Point mutations in a minibinder against a Pseudomonadota oxidoreductase

The target is an oxidoreductase from Pseudomonadota.

Target sequence: MSETIAFIVRLPARHDHVRDLEQGLLEVLDAMAGEPDFVTTYLHQPPDDPDTFVLYEVWACSREHFMQHHLGKPYRQAYEAQLPQWLRAERSIEFLDLKRSYHAALAEAA

Starting binder sequence: SNYAGEARRLAAELERLLERMRKRGSNREVMETLEEMLEKTKKMPPAEAAEALKVLVAVAKMFFGEQ

Predicted starting complex, target first:
């Protein structure tokens, strides 16, 4: 099964916990970037709402595989335990069907 | 150990969490995916179902901020 999933995660932090959330999130992202199914993640903050983190994530697996094998990883446990105190509103996940991707043709010149 | 009993207890806990998720109305795709995976565990051998259900319960709890 050759599947690719994409999704958007929104993490609306409490103002007095933005740095806490970012630090915990970066630790998770650093660890998950080493997973074999990981393709890419872009971390953003909207300029008009800098207390919110927005991730675009792409993984080379099924949605069920992601949820069963990657969301429960041990390196997420401390982050997930603390996340509710850092959020002003519920985290949201919006799954997307990847239709097509384009990448700049960067230097493969030897 | 009684894996069938463990799987039944974990499935019941997941069903309670899913009902709470449904009443909130947020993250519906996560909830729906967990429901599909729960159904698949009913067709697994008990030890395999128990292991899968432990993960599914943990995932569901991530979306509550369990008190």
């Amino acid at each position: 099964m050759s599947e690719t999933i994409a999704f958007i995660v929104r993490l609306p932090a409490r103002h007095d916990h933005v740095r806490d959330l970012e630090q915990g999130l970066l630790e998770v992202l650093d660890a998950m970037a080493g997973e074999p199914d990981f393709v890419t993640t872009y971390l953003h903050q909207p300029p008009d709402d800098p207390d919110t983190f927005v991730l675009y994530e792409v993984w080379a697996c099924s949605r069920e595989h992601f949820m069963q094998h990657h969301l429960g990883k041990p390196y997420r446990q401390a982050y997930e335990a603390q996340l509710p105190q850092w959020l002003r509103a519920e985290r949201s996940i919006e799954f997307l069907d990847l239709k097509r991707s384009y990448h700049a043709a960067l230097a493969e010149a030897a | 150990s009684n894996y069938a009993g463990e799987a039944r207890r974990l499935a019941a806990e997941l069903e309670r969490l899913l009902e709470r998720m449904r009443k909130r109305g947020s993250n519906r795709e996560v909830m729906e995916t967990l429901e599909e995976m729960l159904e698949k565990t009913k067709k697994m051998p008990p030890a395999e179902a128990a292991e899968a259900l432990k993960v599914l319960v943990a995932v569901a709890k991530m979306f509550f901020g369990e008190q």

All structures and changes in binding reported here are computed, and none is measured.

Predicted binding improves after the binder mutation E29->Q. Both side chains, in helix 2, pack against target F95 and hydrogen bond to its backbone, so the contacts do not explain the gain, although a neutral amide may suit this backbone better than a carboxylate. The mutant becomes the running best.

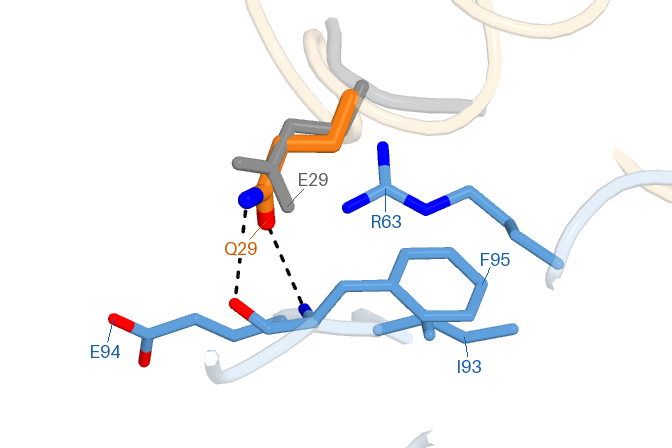
E29->Q beside target I93, E94 and F95, with the old side chain in gray, the new one in orange and target residues in blue. Only one of the repeated predictions is pictured each time, with dashes for its possible hydrogen bonds; a bond that most other predictions lack is treated as absent in the text.

The predicted effect of N27->R is a large loss of binding relative to the running best. N27, in the loop before helix 2, hydrogen bonds to the backbone of target R91 and I93 and rests against target S92. The arginine mutant has no reliably modelled placement, perhaps because its long side chain cannot reproduce those short-range bonds. It is discarded.

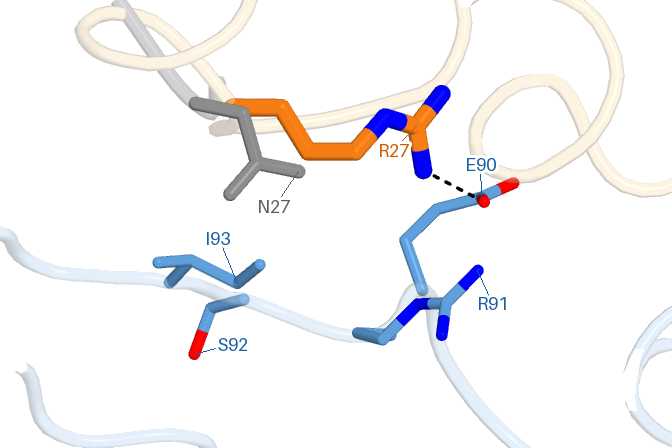
N27->R near target R91, S92 and I93.

Together, N27->L and Q29->M are predicted to reduce affinity. L27 only grazes target R91 and I93, while M29 lies against target E94 and F95 without the backbone hydrogen bond. Binder S26 gains contacts along target R91 to I93, but binder T33 and M62 each lose a hydrogen bond. Removing the two amides is a plausible cause, though their shares cannot be separated. Neither mutation is kept.

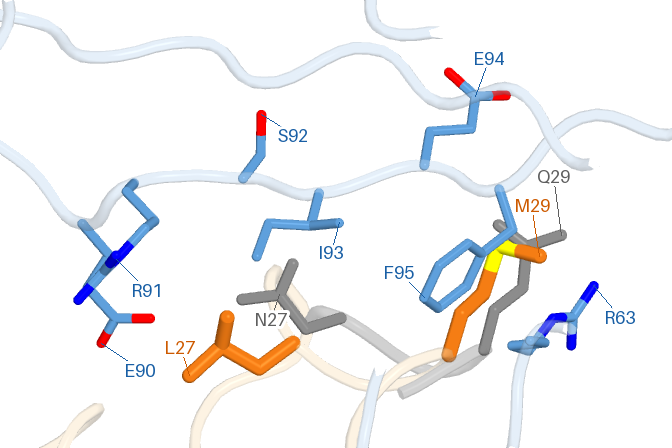
N27->L and Q29->M with target R91, I93, E94 and F95.

The S26->F mutant is predicted to be strongly detrimental to binding and is dropped. The loop serine hydrogen bonds to target E90, which phenylalanine's side chain cannot do, and the mutant's position on the target becomes uncertain. The loop may depend on a small polar residue here.

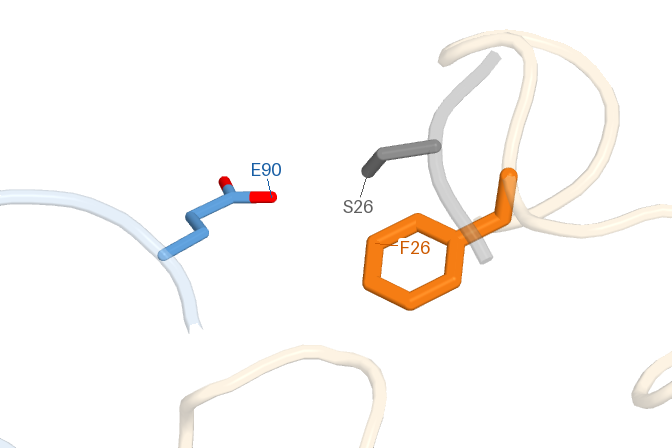
S26->F and target E90.

Against the running best, L56->Q ranks higher for predicted binding. L56, in helix 3, has no persistent target contact, whereas Q56 hydrogen bonds to target Q68, and the backbone of binder A52 gains a bond to the same residue. Satisfying the target's amide probably accounts for the improvement. Q56 joins Q29 in the running best.

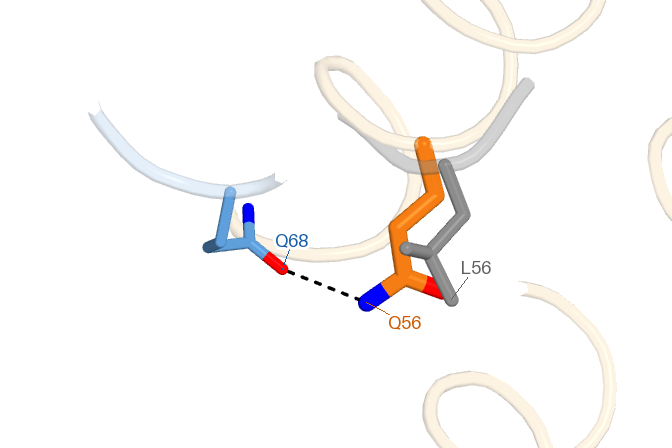
L56->Q and target Q68.

With N27->V, the binder is expected to be looser than the running best. Valine loses the hydrogen bonds to the backbone of target R91 and I93, and new contacts from binder R24 and S26 do not compensate. The results with arginine, leucine and valine all suggest a need for asparagine's short amide, so N27 stays.

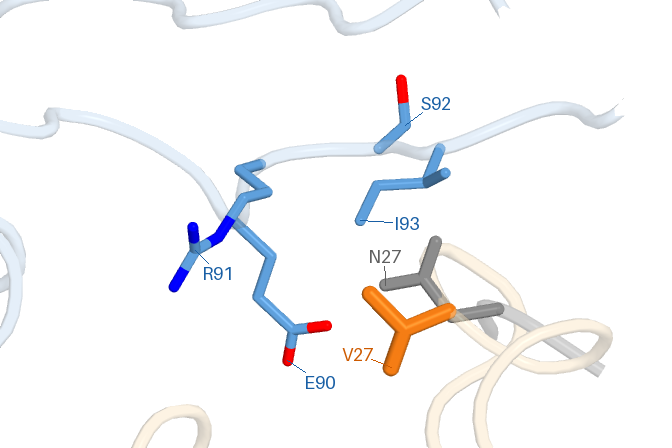
N27->V near target R91, S92 and I93.

Predicted binding remains comparable after M62->D in helix 3. Aspartate gives up methionine's packing on target L71 and brings a like charge near target E80, yet still touches E80 and keeps the backbone hydrogen bond to target R91. That bond needs no particular side chain, which may explain the tolerance. The running best retains M62.

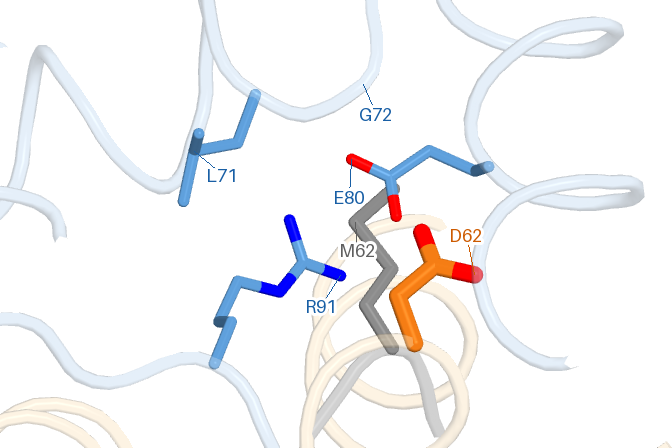
M62->D with target L71, E80 and R91.

The combined effect of K43->A and A58->M is improved predicted binding. Position 43, in helix 2, has no lasting target contact with either residue. In helix 3, M58 reaches target G72, which alanine does not. Covering a glycine, where no side chain shields the backbone, is a plausible benefit, but neither mutation is tested alone. Both are carried forward.

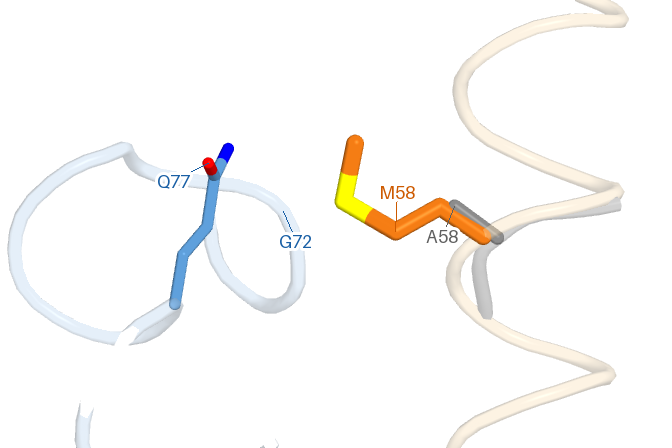
A58->M with target G72 and Q77.

L34->D is predicted to reduce affinity sharply and is not kept. L34, in helix 2, packs against target M67, while aspartate makes only marginal contact. Binder V59 gains contact with that methionine, and binder K40 loses its packing on target E64. A charge beside this hydrophobic side chain is probably costly to desolvate.

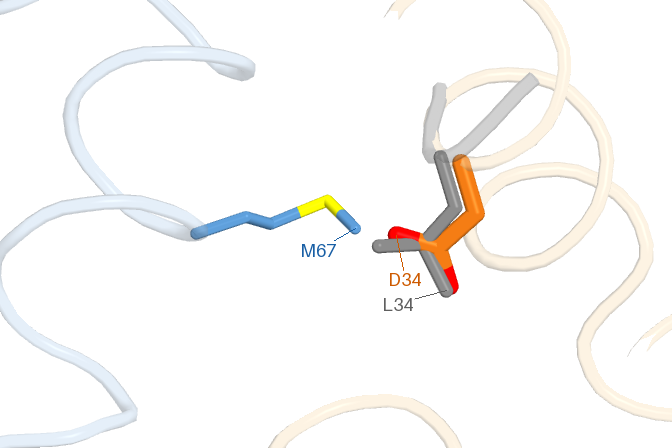
L34->D and target M67.

The A50->V mutant proves inconsequential for predicted binding. Neither residue at this helix 3 position makes a sustained contact with the target, so the added bulk has no evident partner. A50 is retained.

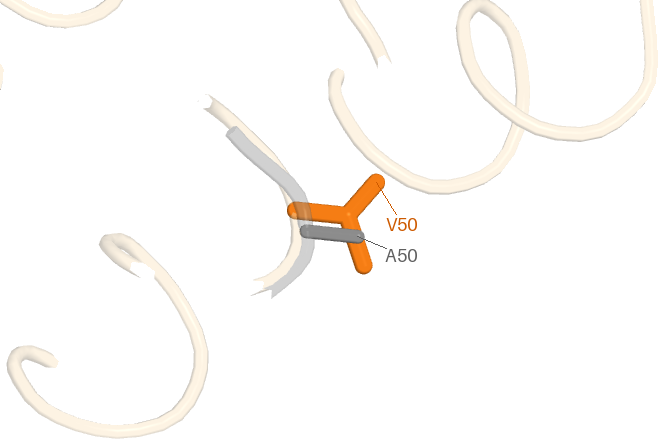
A50->V, with no target residue close enough to be drawn.

The double mutant T33->Q and M37->K ranks far below the running best for predicted binding. In helix 2, Q33 still touches target R63 and M67 but loses threonine's hydrogen bond to R63 and contact with target E64. K37 forms a salt bridge with E64 while giving up methionine's packing on target M67 and Q68. Binder L34 and K40 also lose packing. The new ion pair apparently cannot replace this close fit, though neither mutation can be singled out. Both are discarded.

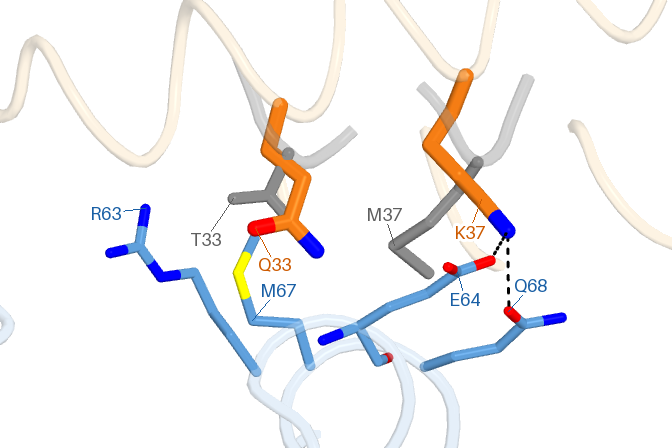
T33->Q and M37->K with target R63, E64, M67 and Q68.

With F64->L, the binder is expected to be tighter than the running best. Neither side chain at this helix 3 position contacts the target consistently, so the contacts offer no explanation. An effect on the binder's own packing is possible. L64 is carried forward.

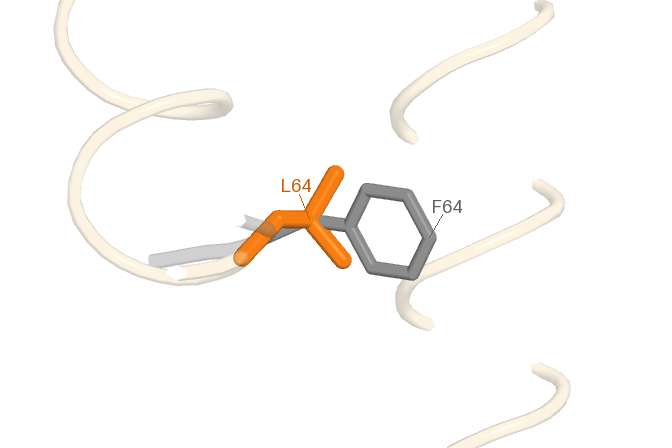
F64->L, with no target residue near enough to appear.

Predicted binding deteriorates after V55->R in helix 3. Both residues pack against target Q68, but the surrounding contacts shift. Binder V59 and M62 gain packing on target M67 and L71, respectively, while binder T33 loses target E64 and binder M37 loses target M67. The larger, charged side chain may disturb the seating of helix 2. V55 stays.

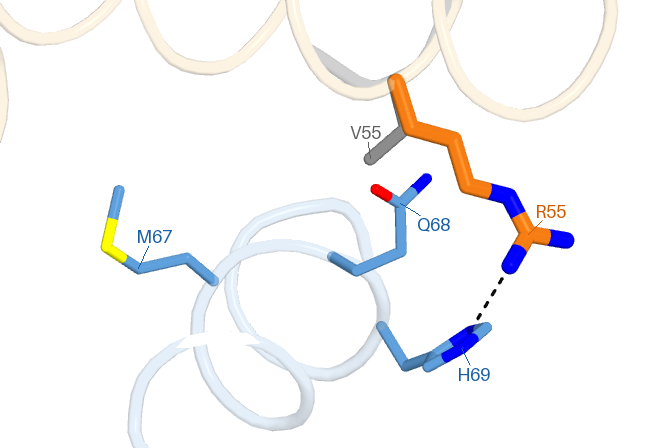
V55->R with target M67, Q68 and H69.

The joint effect of Q29->F and A52->I is a large drop in predicted binding. F29 keeps the packing on target F95 but cannot hydrogen bond to its backbone. I52, in helix 3, packs on target Q68 in place of alanine's backbone hydrogen bond, and binder M37 loses contact with target M67. Each mutation trades a polar bond for nonpolar contact, so either could be responsible. Neither is kept.

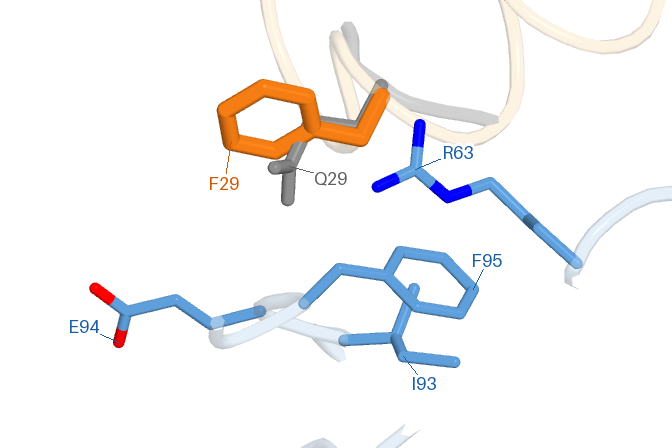
Q29->F near target I93, E94 and F95.

S26->L with F63->W is predicted to lower affinity. L26 touches target E90 without serine's hydrogen bond. In helix 3, W63 retains phenylalanine's packing on target R91 and I93 and adds target S92. The lost bond is a candidate cause, consistent with S26->F, but the tryptophan's own effect is unresolved. The running best is unchanged.

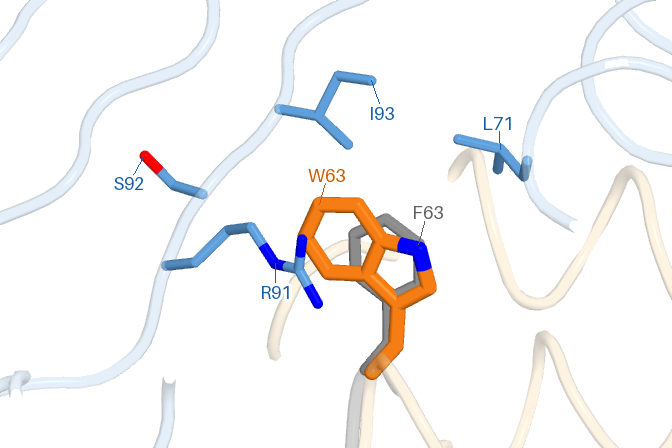
F63->W with target R91, S92 and I93.

The mutant carrying K40->A and F63->H is judged strongly detrimental to predicted binding. Alanine removes the salt bridge and packing between K40, in helix 2, and target E64. The smaller, more polar H63 keeps contact with target I93 but loses target R91. Either loss may matter, and both mutations are dropped.

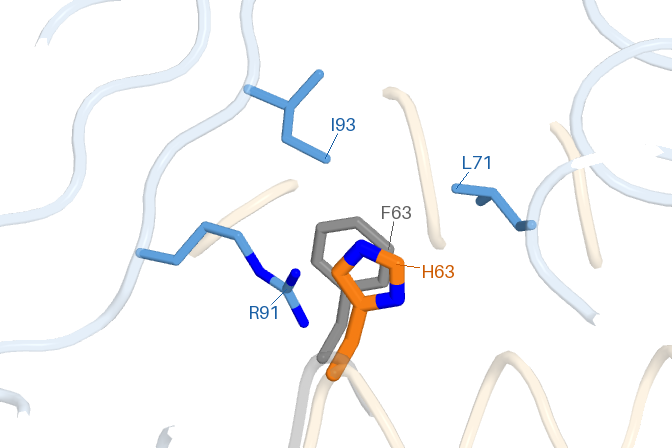
F63->H with target L71, R91 and I93.

E36->G ranks level with the running best for predicted binding. Glycine removes a like charge near target E64 and leaves almost no contact there. The repulsion may be weak, or its relief may be offset by glycine's cost to helix 2. E36 is retained.

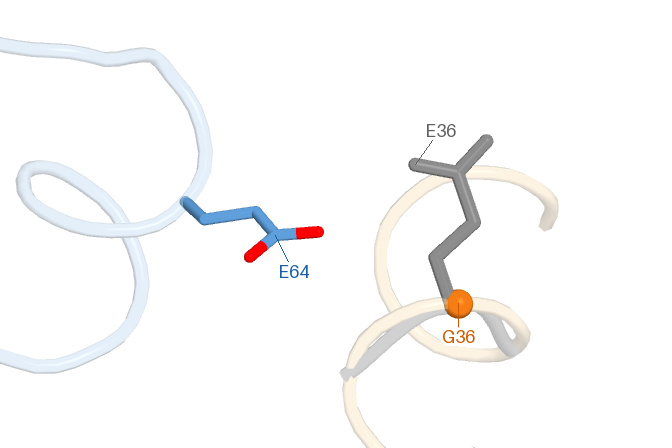
E36->G and target E64.

With T33->D, the binder is expected to be much looser than the running best. Aspartate replaces the hydrogen bond to target R63 with a salt bridge and still touches target M67, but loses packing on target R63 and E64. As the earlier T33->Q double mutant also suggests, threonine's compact shape may count for more than polarity or charge alone. The mutation is discarded.

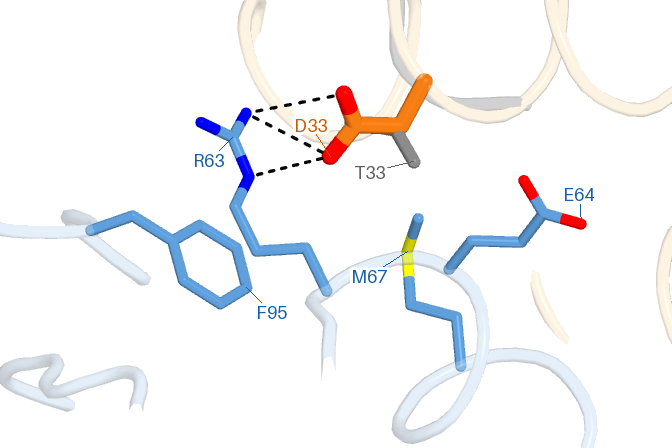
T33->D with target R63, E64 and M67.

The best design overall carries E29->Q, K43->A, L56->Q, A58->M and F64->L. It is predicted to bind far better than the starting binder, with a confidently modelled interface.

Final binder sequence: SNYAGEARRLAAELERLLERMRKRGSNRQVMETLEEMLEKTKAMPPAEAAEALKVQVMVAKMFLGEQ

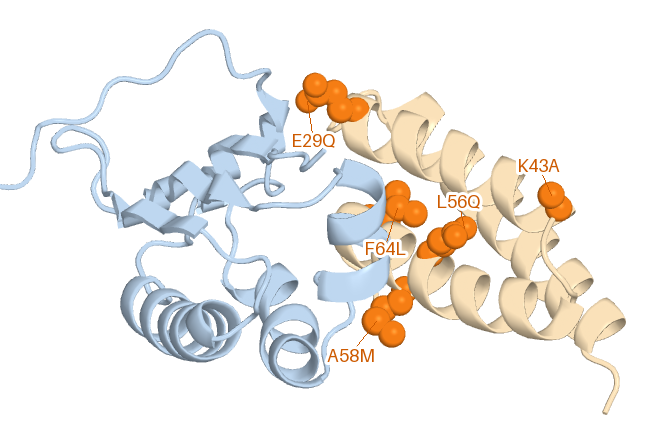
The final complex, with the target in pale blue, the binder in pale orange and the side chains that differ from the start as orange spheres.

The predictions favor a binder that meets the target's E90 to F95 stretch with hydrogen bonds: a small hydroxyl at binder position 26 for target E90, asparagine at 27 for the backbone of target R91 and I93, and glutamine at 29 for the backbone of target F95. Around target R63 to M67, they favor compact threonine at binder position 33 and hydrophobic leucine at 34. Binder M37, K40 and F63 also appear worth preserving, for packing on target M67, pairing with target E64 and covering target R91 and I93, respectively, though each is changed only in double mutants.

Along helix 3, the predictions favor small valine at 55 and a hydrogen-bonding glutamine at 56 for target Q68, and possibly methionine at 58 over target G72. Leucine is preferred to phenylalanine at binder position 64 despite having no steady target contact, while positions 36, 50 and 62 tolerate the substitutions tried. The predictions disfavor bulky or nonpolar replacements at 26 and 27, added charge at 33, 34 or 55, and salt bridges gained at the expense of close packing.